User: The target is a bacterial PIN domain-containing protein: MITFVDTNVLLDVFLPDPRWGEASKKLLDQAYAQGSLIINEIIYAELAPQFTGRSLLDDTLKVLGIRIVSLDLESAYGAGMKWKEYRKAGGTRNRVLADFLIAAHAKMHADRLLTRDRGFYKKYFSDIEIF

The starting binder is an antibody Fv: VH: QVQLVQSGAEVKKPGASVKVSCKAFGYTFTINVIHWVRQAPGQGLEWVGWIVIGNGDTKYAQKFQGRVTMTRDTSISTAYMELSRLRSDDTAVYYCARAQILRAEWFLDVWGQGTMVTVSS VL: DIQMTQSPSSVSASVGDRVTIACRASQDINNGVNWYQQRPGKAPQLLIYAASNLYSGVPSRFSGSGSGTDFTLTINSLQPEDFATYYCQQNYSSALTFGGGTKLEIK

Modelled complex:
């Protein structure tokens, strides 16, 4: 089982978030026990401000068994087209291209997406299992 | 709530080995890191290494490379540190400590009570 | 390895005094310093993380500052229970190193 992990779940654990921290820790532990965890460069960049240095970020990802899978052009194109559809369907401008890149990349390279933002991904990316 | 409980004091002769245990209570053990830190009598803290509980990955301080082995048994939530070819200057209190690896700051927030290891002829 | 040099090695002070303990890293470590208190016969306890953040339950008279290579721990109004040894520890690398410690003696 390959699980793509969204930034918010990792931040809930790393900060920690007083409301979501324990729930997200439990889900991350379950995903870890069930297989491998992946992220991409977008998630990596969003995590970076929380760490004192790059070596600590890299060691943390290594310790958690989190692999980085690089974004590809097929995923990026699919994200762009999905973002266009979202905007045409009346989607708000508070969703950035990064959200669509994460979803499209997860669809191509993982079995499921672990995220707190379940309603958005279920509505707009129904072909992705949400964990 | 969260506790680390270590095995009891040990007295060893030079050249022997010692294995110290560290049992975890009150949290999920699988995705945590246990550090081992020692303190010789009247001296400061010295990092020995860490073990990732979930997958068994280790990192050792250069000084201990080749003499230390860290293992774990996830079924009983226990980490182990074994130090071989003991010398008198290995006499110390050995602590296990949980790294807050799941926090970005990597601090040691939960410590075991310590295990005194005495190496004497 | 990143070396952490701590000074002074000991200090004697009175209740109510302000005490400052210094820690210097052998290289730039950003804010990657934690501070611990160790009372006699006890395991260390976390005080400060990421140079300046107070750990939960630690009295507000403790503060940390610094970045790069130079860091300080300050106790603004020394209390009798603050008799202990204090250690800095770098976590810029996962291969941790500690300072040599500062023993605080209360008159």
């Amino acid at each position: 089982m390959i699980t793509f992990v969204d930034t918010n779940v990792l931040l809930d654990v790393f900060l920690p978030d007083p409301r979501w921290g324990e729930a997200s820790k439990k889900l991350l532990d379950q995903a870890y026990a069930q297989g491998s965890l992946i992220i991409n460069e977008i998630i990596y960049a969003e995590l970076a401000p929380q760490f004192t240095g790059r070596s600590l970020l890299d060691d943390t990802l290594k310790v958690l068994g989190i692999r980085i899978v690089s974004l590809d052009l097929e995923s990026a194109y699919g994200a762009g087209m999905k973002w266009k559809e979202y905007r045409k369907a009346g989607g708000t401008r508070n969703r950035v291209l990064a959200d669509f890149l994460i979803a499209a990349h997860a669809k191509m390279h993982a079995d499921r997406l672990l995220t707190r933002d379940r309603g958005f991904y279920k509505k707009y990316f129904s072909d992705i299992e949400i964990f | 709530q969260v506790q680390l409980v270590q095995s009891g004091a040990e007295v060893k002769k030079p050249g022997a080995s010692v294995k110290v245990s560290c049992k975890a209570f009150g949290y999920t053990f699988t995705i945590n890191v246990i550090h081992w830190v020692r303190q010789a009598p009247g001296q400061g803290l010295e990092w020995v290494g860490w073990i990732v509980i979930g997958n068994g990955d280790t990192k050792y301080a250069q000084k201990f490379q080749g003499r230390v082995t860290m293992t774990r048994d996830t079924s009983i939530s226990t980490a182990y540190m074994e130090l071989s070819r003991l010398r008198s200057d290995d006499t110390a209190v050995y602590y296990c400590a949980r790294a807050q690896i799941l926090r970005a700051e990597w601090f040691l927030d939960v410590w075991g009570q310590g295990t005194m290891v005495t190496v004497s002829s | 390895d990143i070396q952490m040099t701590q000074s002074p090695s000991s200090v004697s002070a009175s209740v109510g005094d302000r005490v400052t303990i210094a820690c210097r890293a052998s290289q730039d470590i950003n804010n990657g310093v934690n501070w611990y208190q160790q009372r006699p016969g006890k395991a260390p306890q976390l005080l400060i993380y990421a140079a300046s953040n107070l750990y939960s339950g630690v009295p507000s008279r403790f503060s940390g500052s610094g970045s790069g290579t130079d860091f300080t721990l300050t106790i603004n109004s020394l209390q009798p229970e603050d008799f202990a040894t204090y250690y800095c520890q770098q976590n810029y690398s996962s291969a941790l190193t500690f300072g040599g410690g500062t023993k605080l003696e209360i008159k």

How does it sit on the target?

Advisor: The complexes described here are computed models, and every binding outcome is predicted from them rather than measured. Numbering is sequential along each chain.

The heavy CDR3 reaches across the site: heavy A104 forms a backbone hydrogen bond with target F14, while heavy W106 lies against target L56, T60 and V63 and hydrogen-bonds to T60. Heavy W50, V52 and I101 also meet target V63. The light chain contacts target T52, G53, S55 and D59.

User: What happens with heavy G54R and light S93N together?

Advisor: The candidate ranks better and becomes the working design. In CDR2, heavy R54 rests against target Y32, which glycine only grazes. Light N93 remains marginal, and backbone hydrogen bonds from light CDR3 shift from target S55 and D59 to T52. Neither substitution can be credited separately.

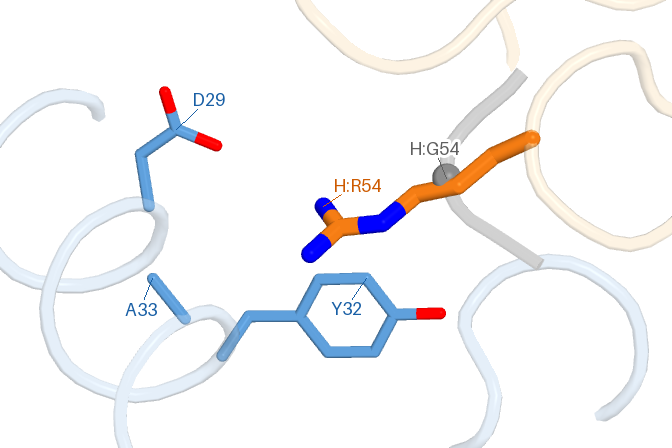
Heavy G54R beside target D29, Y32 and A33, with the old side chain gray, the new one orange and target residues blue. Here and below, any dashes link polar atoms that lie close in one sampled model; the description keeps to bonds found in a majority of the models.

User: And heavy I31T?

Advisor: Predicted affinity is about the same, so isoleucine stays. In the working design this CDR1 residue only brushes target L64, and threonine makes no lasting contact, so there seems little to lose.

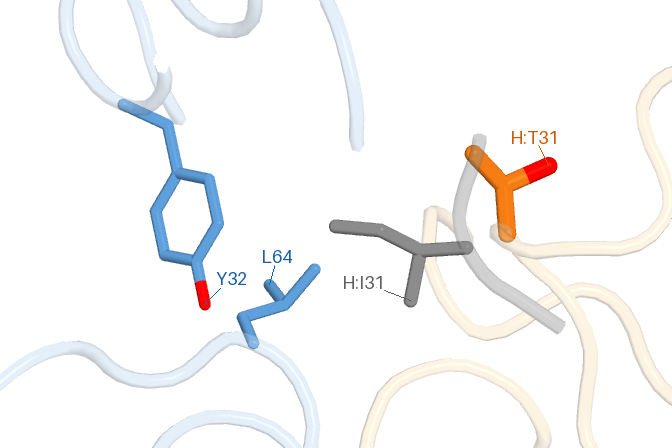
Heavy I31T with target Y32 and L64.

User: What about heavy L102I, heavy A104V and light S94G?

Advisor: This candidate ranks far worse and is dropped. In the working design, heavy L102 meets target V13, K25 and L64, heavy A104 sits against target Q50 and F51, and light S94 hydrogen-bonds to target D59. Glycine removes that serine's hydroxyl, but the new complex cannot be modeled reliably, leaving the cause open.

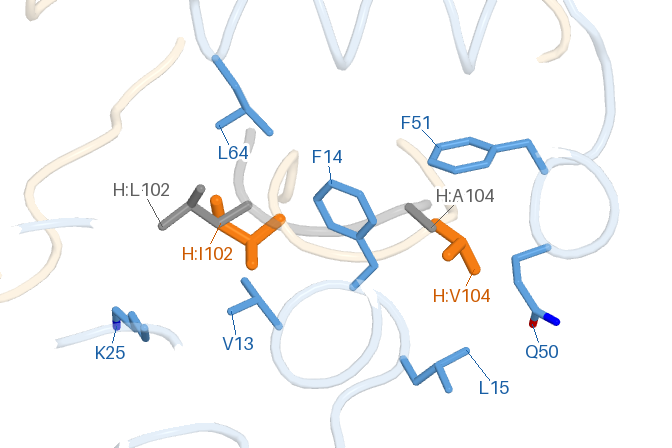
Heavy A104V and L102I among target V13, F14, L15, K25, Q50, F51 and L64.

User: How do heavy I31L, heavy W50M and light G32N fare?

Advisor: Predicted affinity falls sharply, and none is kept. Heavy I31 and light G32 have only faint contacts, whereas heavy W50 covers target V63. Losing that broad ring might matter, but with no dependable placement of the candidate, no single substitution can be blamed.

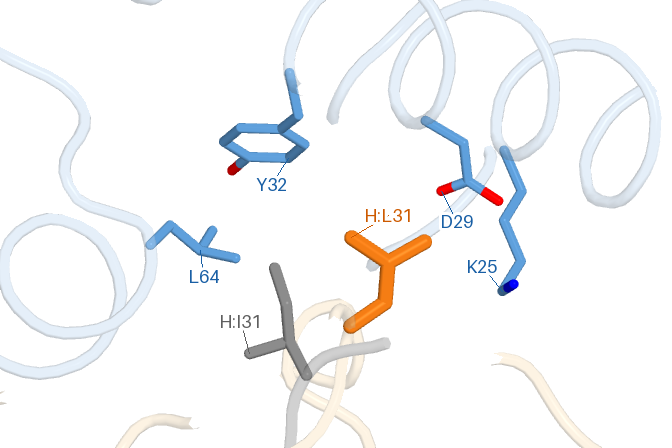
Heavy I31L near target K25, D29, Y32 and L64.

User: What does light N91H do?

Advisor: The ranking hardly moves, and asparagine is retained. Both residues hydrogen-bond to target T52 through their backbone, which may explain the tolerance at this CDR3 position. The bond between heavy A104 and target F14 disappears without an evident penalty.

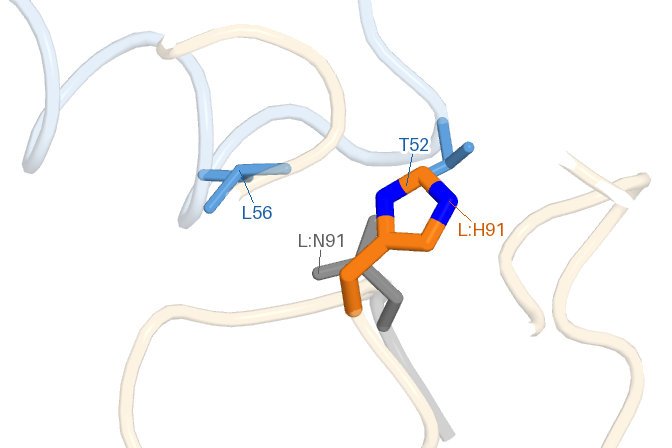
Light N91H with target T52 and L56.

User: And heavy E105R?

Advisor: It is predicted to strengthen binding and joins the working design. Glutamate has no stable contact from this CDR3 position, while arginine hydrogen-bonds to the backbone of target Q50 and lies against target T52. Its reach and ability to donate hydrogen bonds probably help. Elsewhere, heavy R54 gains a salt bridge to target D29, and heavy I101 and L102 shift toward target F14 and P16, giving up earlier contacts.

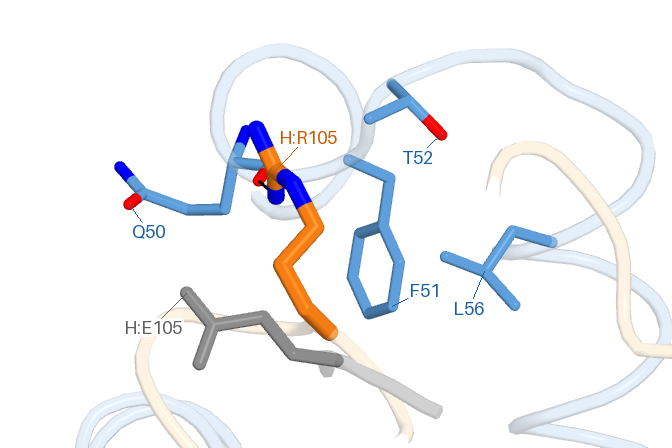
Heavy E105R beside target Q50, F51, T52 and L56.

User: What about heavy R103L?

Advisor: It ranks worse, so arginine stays. Heavy R103 pairs its backbone with those of target F14 and L15, whereas leucine merely skims target V13 and F14. Heavy I101, L102 and R105 also lose packing. Since leucine has the same backbone groups, the loss suggests a change in how the loop sits.

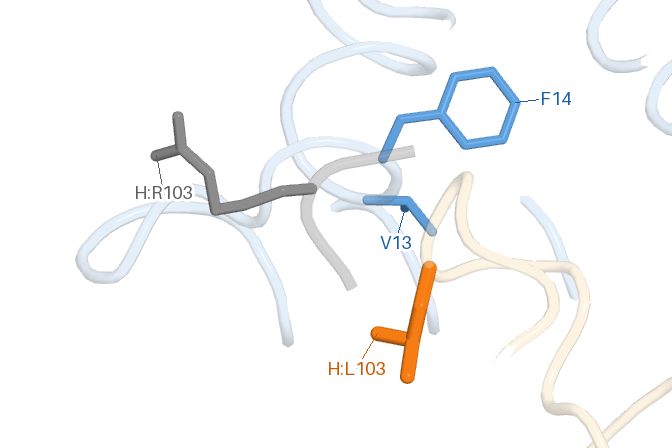
Heavy R103L near target V13 and F14, with the old binder laid onto the new pose.

User: How does heavy R54N compare?

Advisor: Predicted affinity falls, and the working design is unchanged. Asparagine still lies against target Y32 and adds a hydrogen bond to it, but being neutral, it cannot keep the salt bridge to target D29. That trade appears unfavorable in this setting.

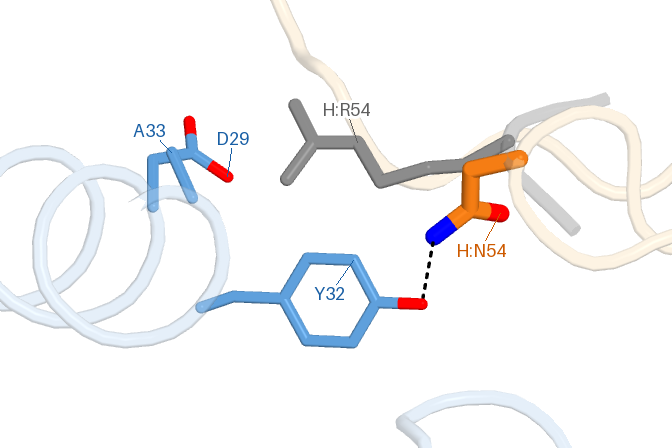
Heavy R54N with target D29, Y32 and A33.

User: What happens with heavy A99L?

Advisor: Predicted affinity rises, and leucine is carried forward. At the base of CDR3, alanine has no persistent target contact, and leucine just reaches target V63. Light N91 gains packing against target L56, heavy I101 loses target F14, and heavy R54 exchanges its salt bridge for a hydrogen bond to target Y32. Leucine may help support the loop, but these contacts do not clearly explain the gain.

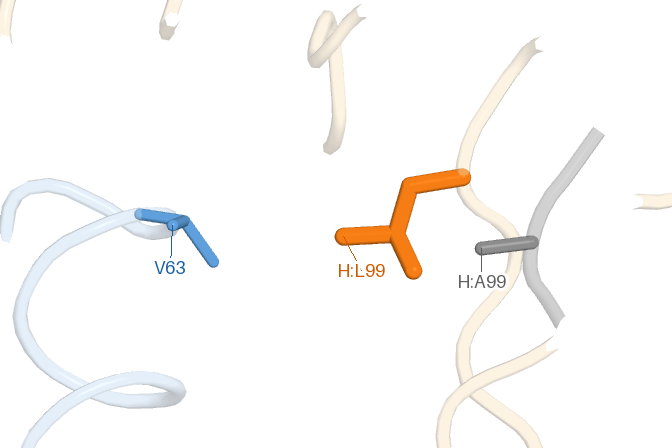
Heavy A99L beside target V63.

User: And heavy R54T, A104Y and F107V together?

Advisor: The candidate ranks better, and all three enter the working design. Heavy Y104 keeps alanine's backbone bond to target F14 and its contacts with Q50 and F51, while spreading onto target L11, F14 and L15. Heavy T54 only grazes target Y32, losing arginine's hydrogen bond, and neither residue at heavy 107 steadily touches the target. An aromatic ring plausibly suits that largely nonpolar patch, though the gain belongs to the combination.

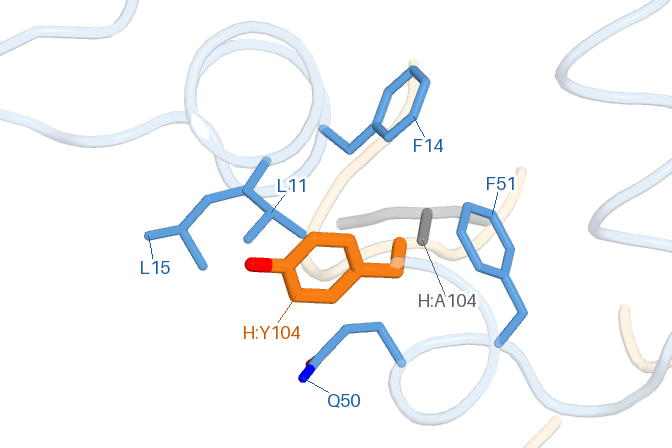
Heavy A104Y among target L11, F14, L15, Q50 and F51.

User: What does heavy Y104R do?

Advisor: It is predicted to weaken binding greatly, so tyrosine remains. Arginine preserves the backbone bond and the packing against target F14, Q50 and F51, but loses target L11 and L15. Heavy R105 also loses its bond to target Q50. The likely cost is reduced hydrophobic contact, together with a charge placed among nonpolar side chains and between two other arginines.

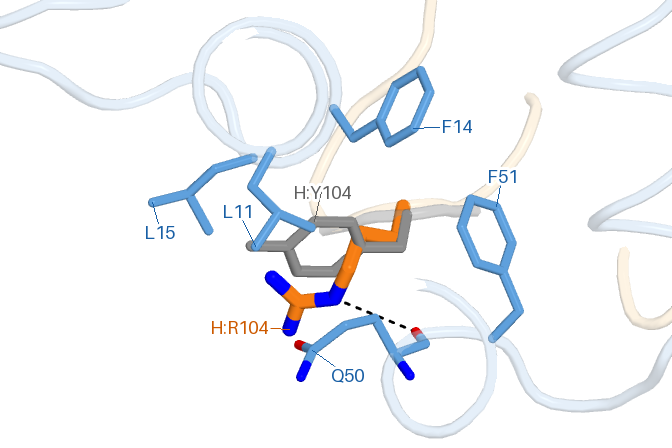
Heavy Y104R among target L11, F14, L15, Q50 and F51.

User: What about heavy R103H with heavy W106Y?

Advisor: The pair ranks far worse and is set aside. Histidine maintains the backbone bonds to target F14 and L15. Tyrosine still meets target L56 and hydrogen-bonds to T60, but lacks tryptophan's packing against target D59 and V63, and heavy Y104 loses target F51. The smaller ring is a reasonable suspect, although neither substitution is tested alone.

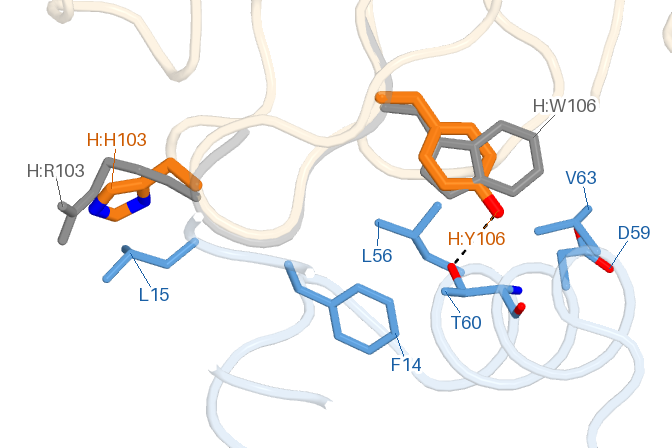
Heavy W106Y and R103H with target F14, L15, L56, D59, T60 and V63.

User: How does heavy D57Y fare?

Advisor: It ranks about level, and aspartate stays. Either side chain at this CDR2 position rests against target K62, suggesting that the contact does not depend on a negative charge.

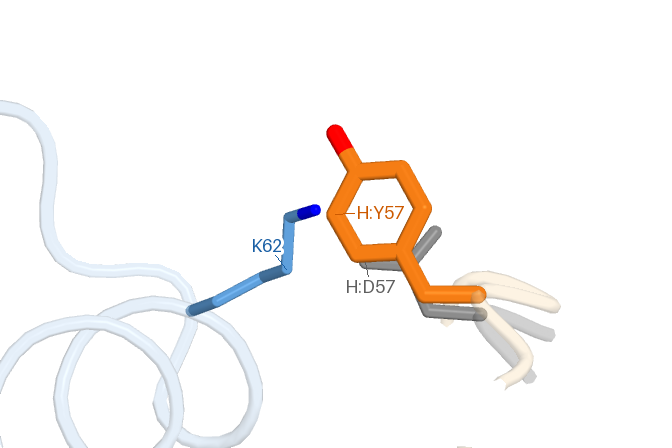
Heavy D57Y beside target K62.

User: And heavy V33I, Y104G and R105S?

Advisor: Predicted affinity falls, so none is adopted. Heavy I33 meets target V63 as valine does. Glycine keeps the backbone bond to target F14 but loses all the ring's packing, and serine gives up arginine's contacts with target Q50 and T52. Light chain contacts rearrange around target T52 and G53. The two shortened side chains probably explain the decline, though their shares are unknown.

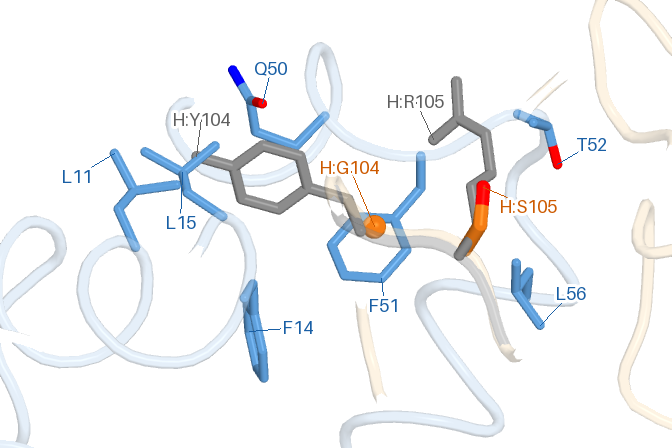
Heavy Y104G and R105S with target L11, F14, L15, Q50, F51, T52 and L56.

User: What happens with heavy K59N?

Advisor: Predicted binding is essentially unchanged, and lysine is kept. Its salt bridge from CDR2 to target D59 disappears, and asparagine supplies no regular contact in its place. Such charge pairs can contribute little when water solvates the separated groups well, which may apply here.

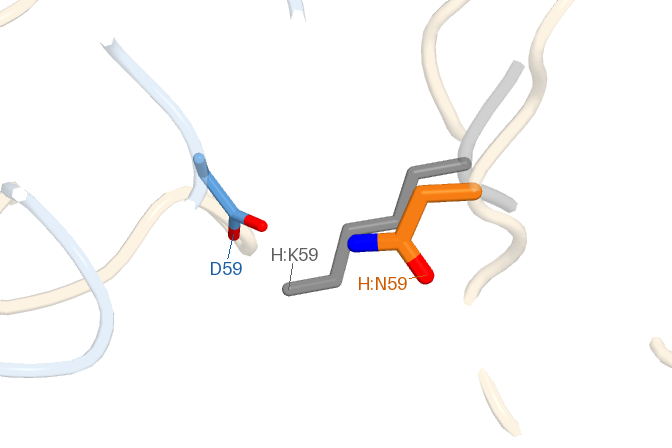
Heavy K59N beside target D59.

User: Which design ranks best overall?

Advisor: The working design, with heavy G54T, A99L, A104Y, E105R and F107V plus light S93N relative to the start. It ranks far better than the starting design, and its interface is predicted with confidence.

Its sequence is: VH: QVQLVQSGAEVKKPGASVKVSCKAFGYTFTINVIHWVRQAPGQGLEWVGWIVITNGDTKYAQKFQGRVTMTRDTSISTAYMELSRLRSDDTAVYYCARLQILRYRWVLDVWGQGTMVTVSS VL: DIQMTQSPSSVSASVGDRVTIACRASQDINNGVNWYQQRPGKAPQLLIYAASNLYSGVPSRFSGSGSGTDFTLTINSLQPEDFATYYCQQNYNSALTFGGGTKLEIK

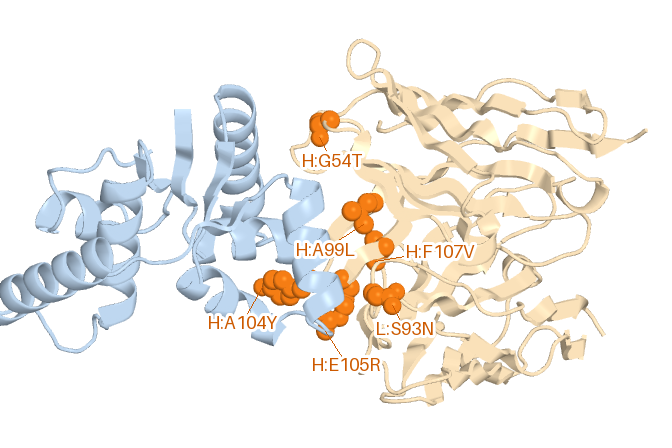
The whole final complex, with the target pale blue, the binder pale orange and side chains that differ from the start as orange spheres.

User: What does this target want from a binder?

Advisor: The predictions favor an interface centered on heavy CDR3. Heavy 103 and 104 pair with the target backbone around F14 and L15, with arginine preferred to leucine at 103. Heavy 104 suits an aromatic ring spanning target L11, F14, L15 and F51, and heavy 105 a long hydrogen-bond donor reaching target Q50. Leucine is favored over alanine at heavy 99.

Tryptophans at heavy 50 and 106 cover target V63, and light S94 offers a hydroxyl to target D59. These look worth keeping, though the evidence comes from combined substitutions. Heavy 31, 57 and 59 and light 91 tolerate the replacements tried singly, while the value of arginine at heavy 54 may depend on its surroundings.

Above all, the predictions argue against a positive charge at heavy 104, and against combinations that shrink the large side chains at heavy 104 to 106.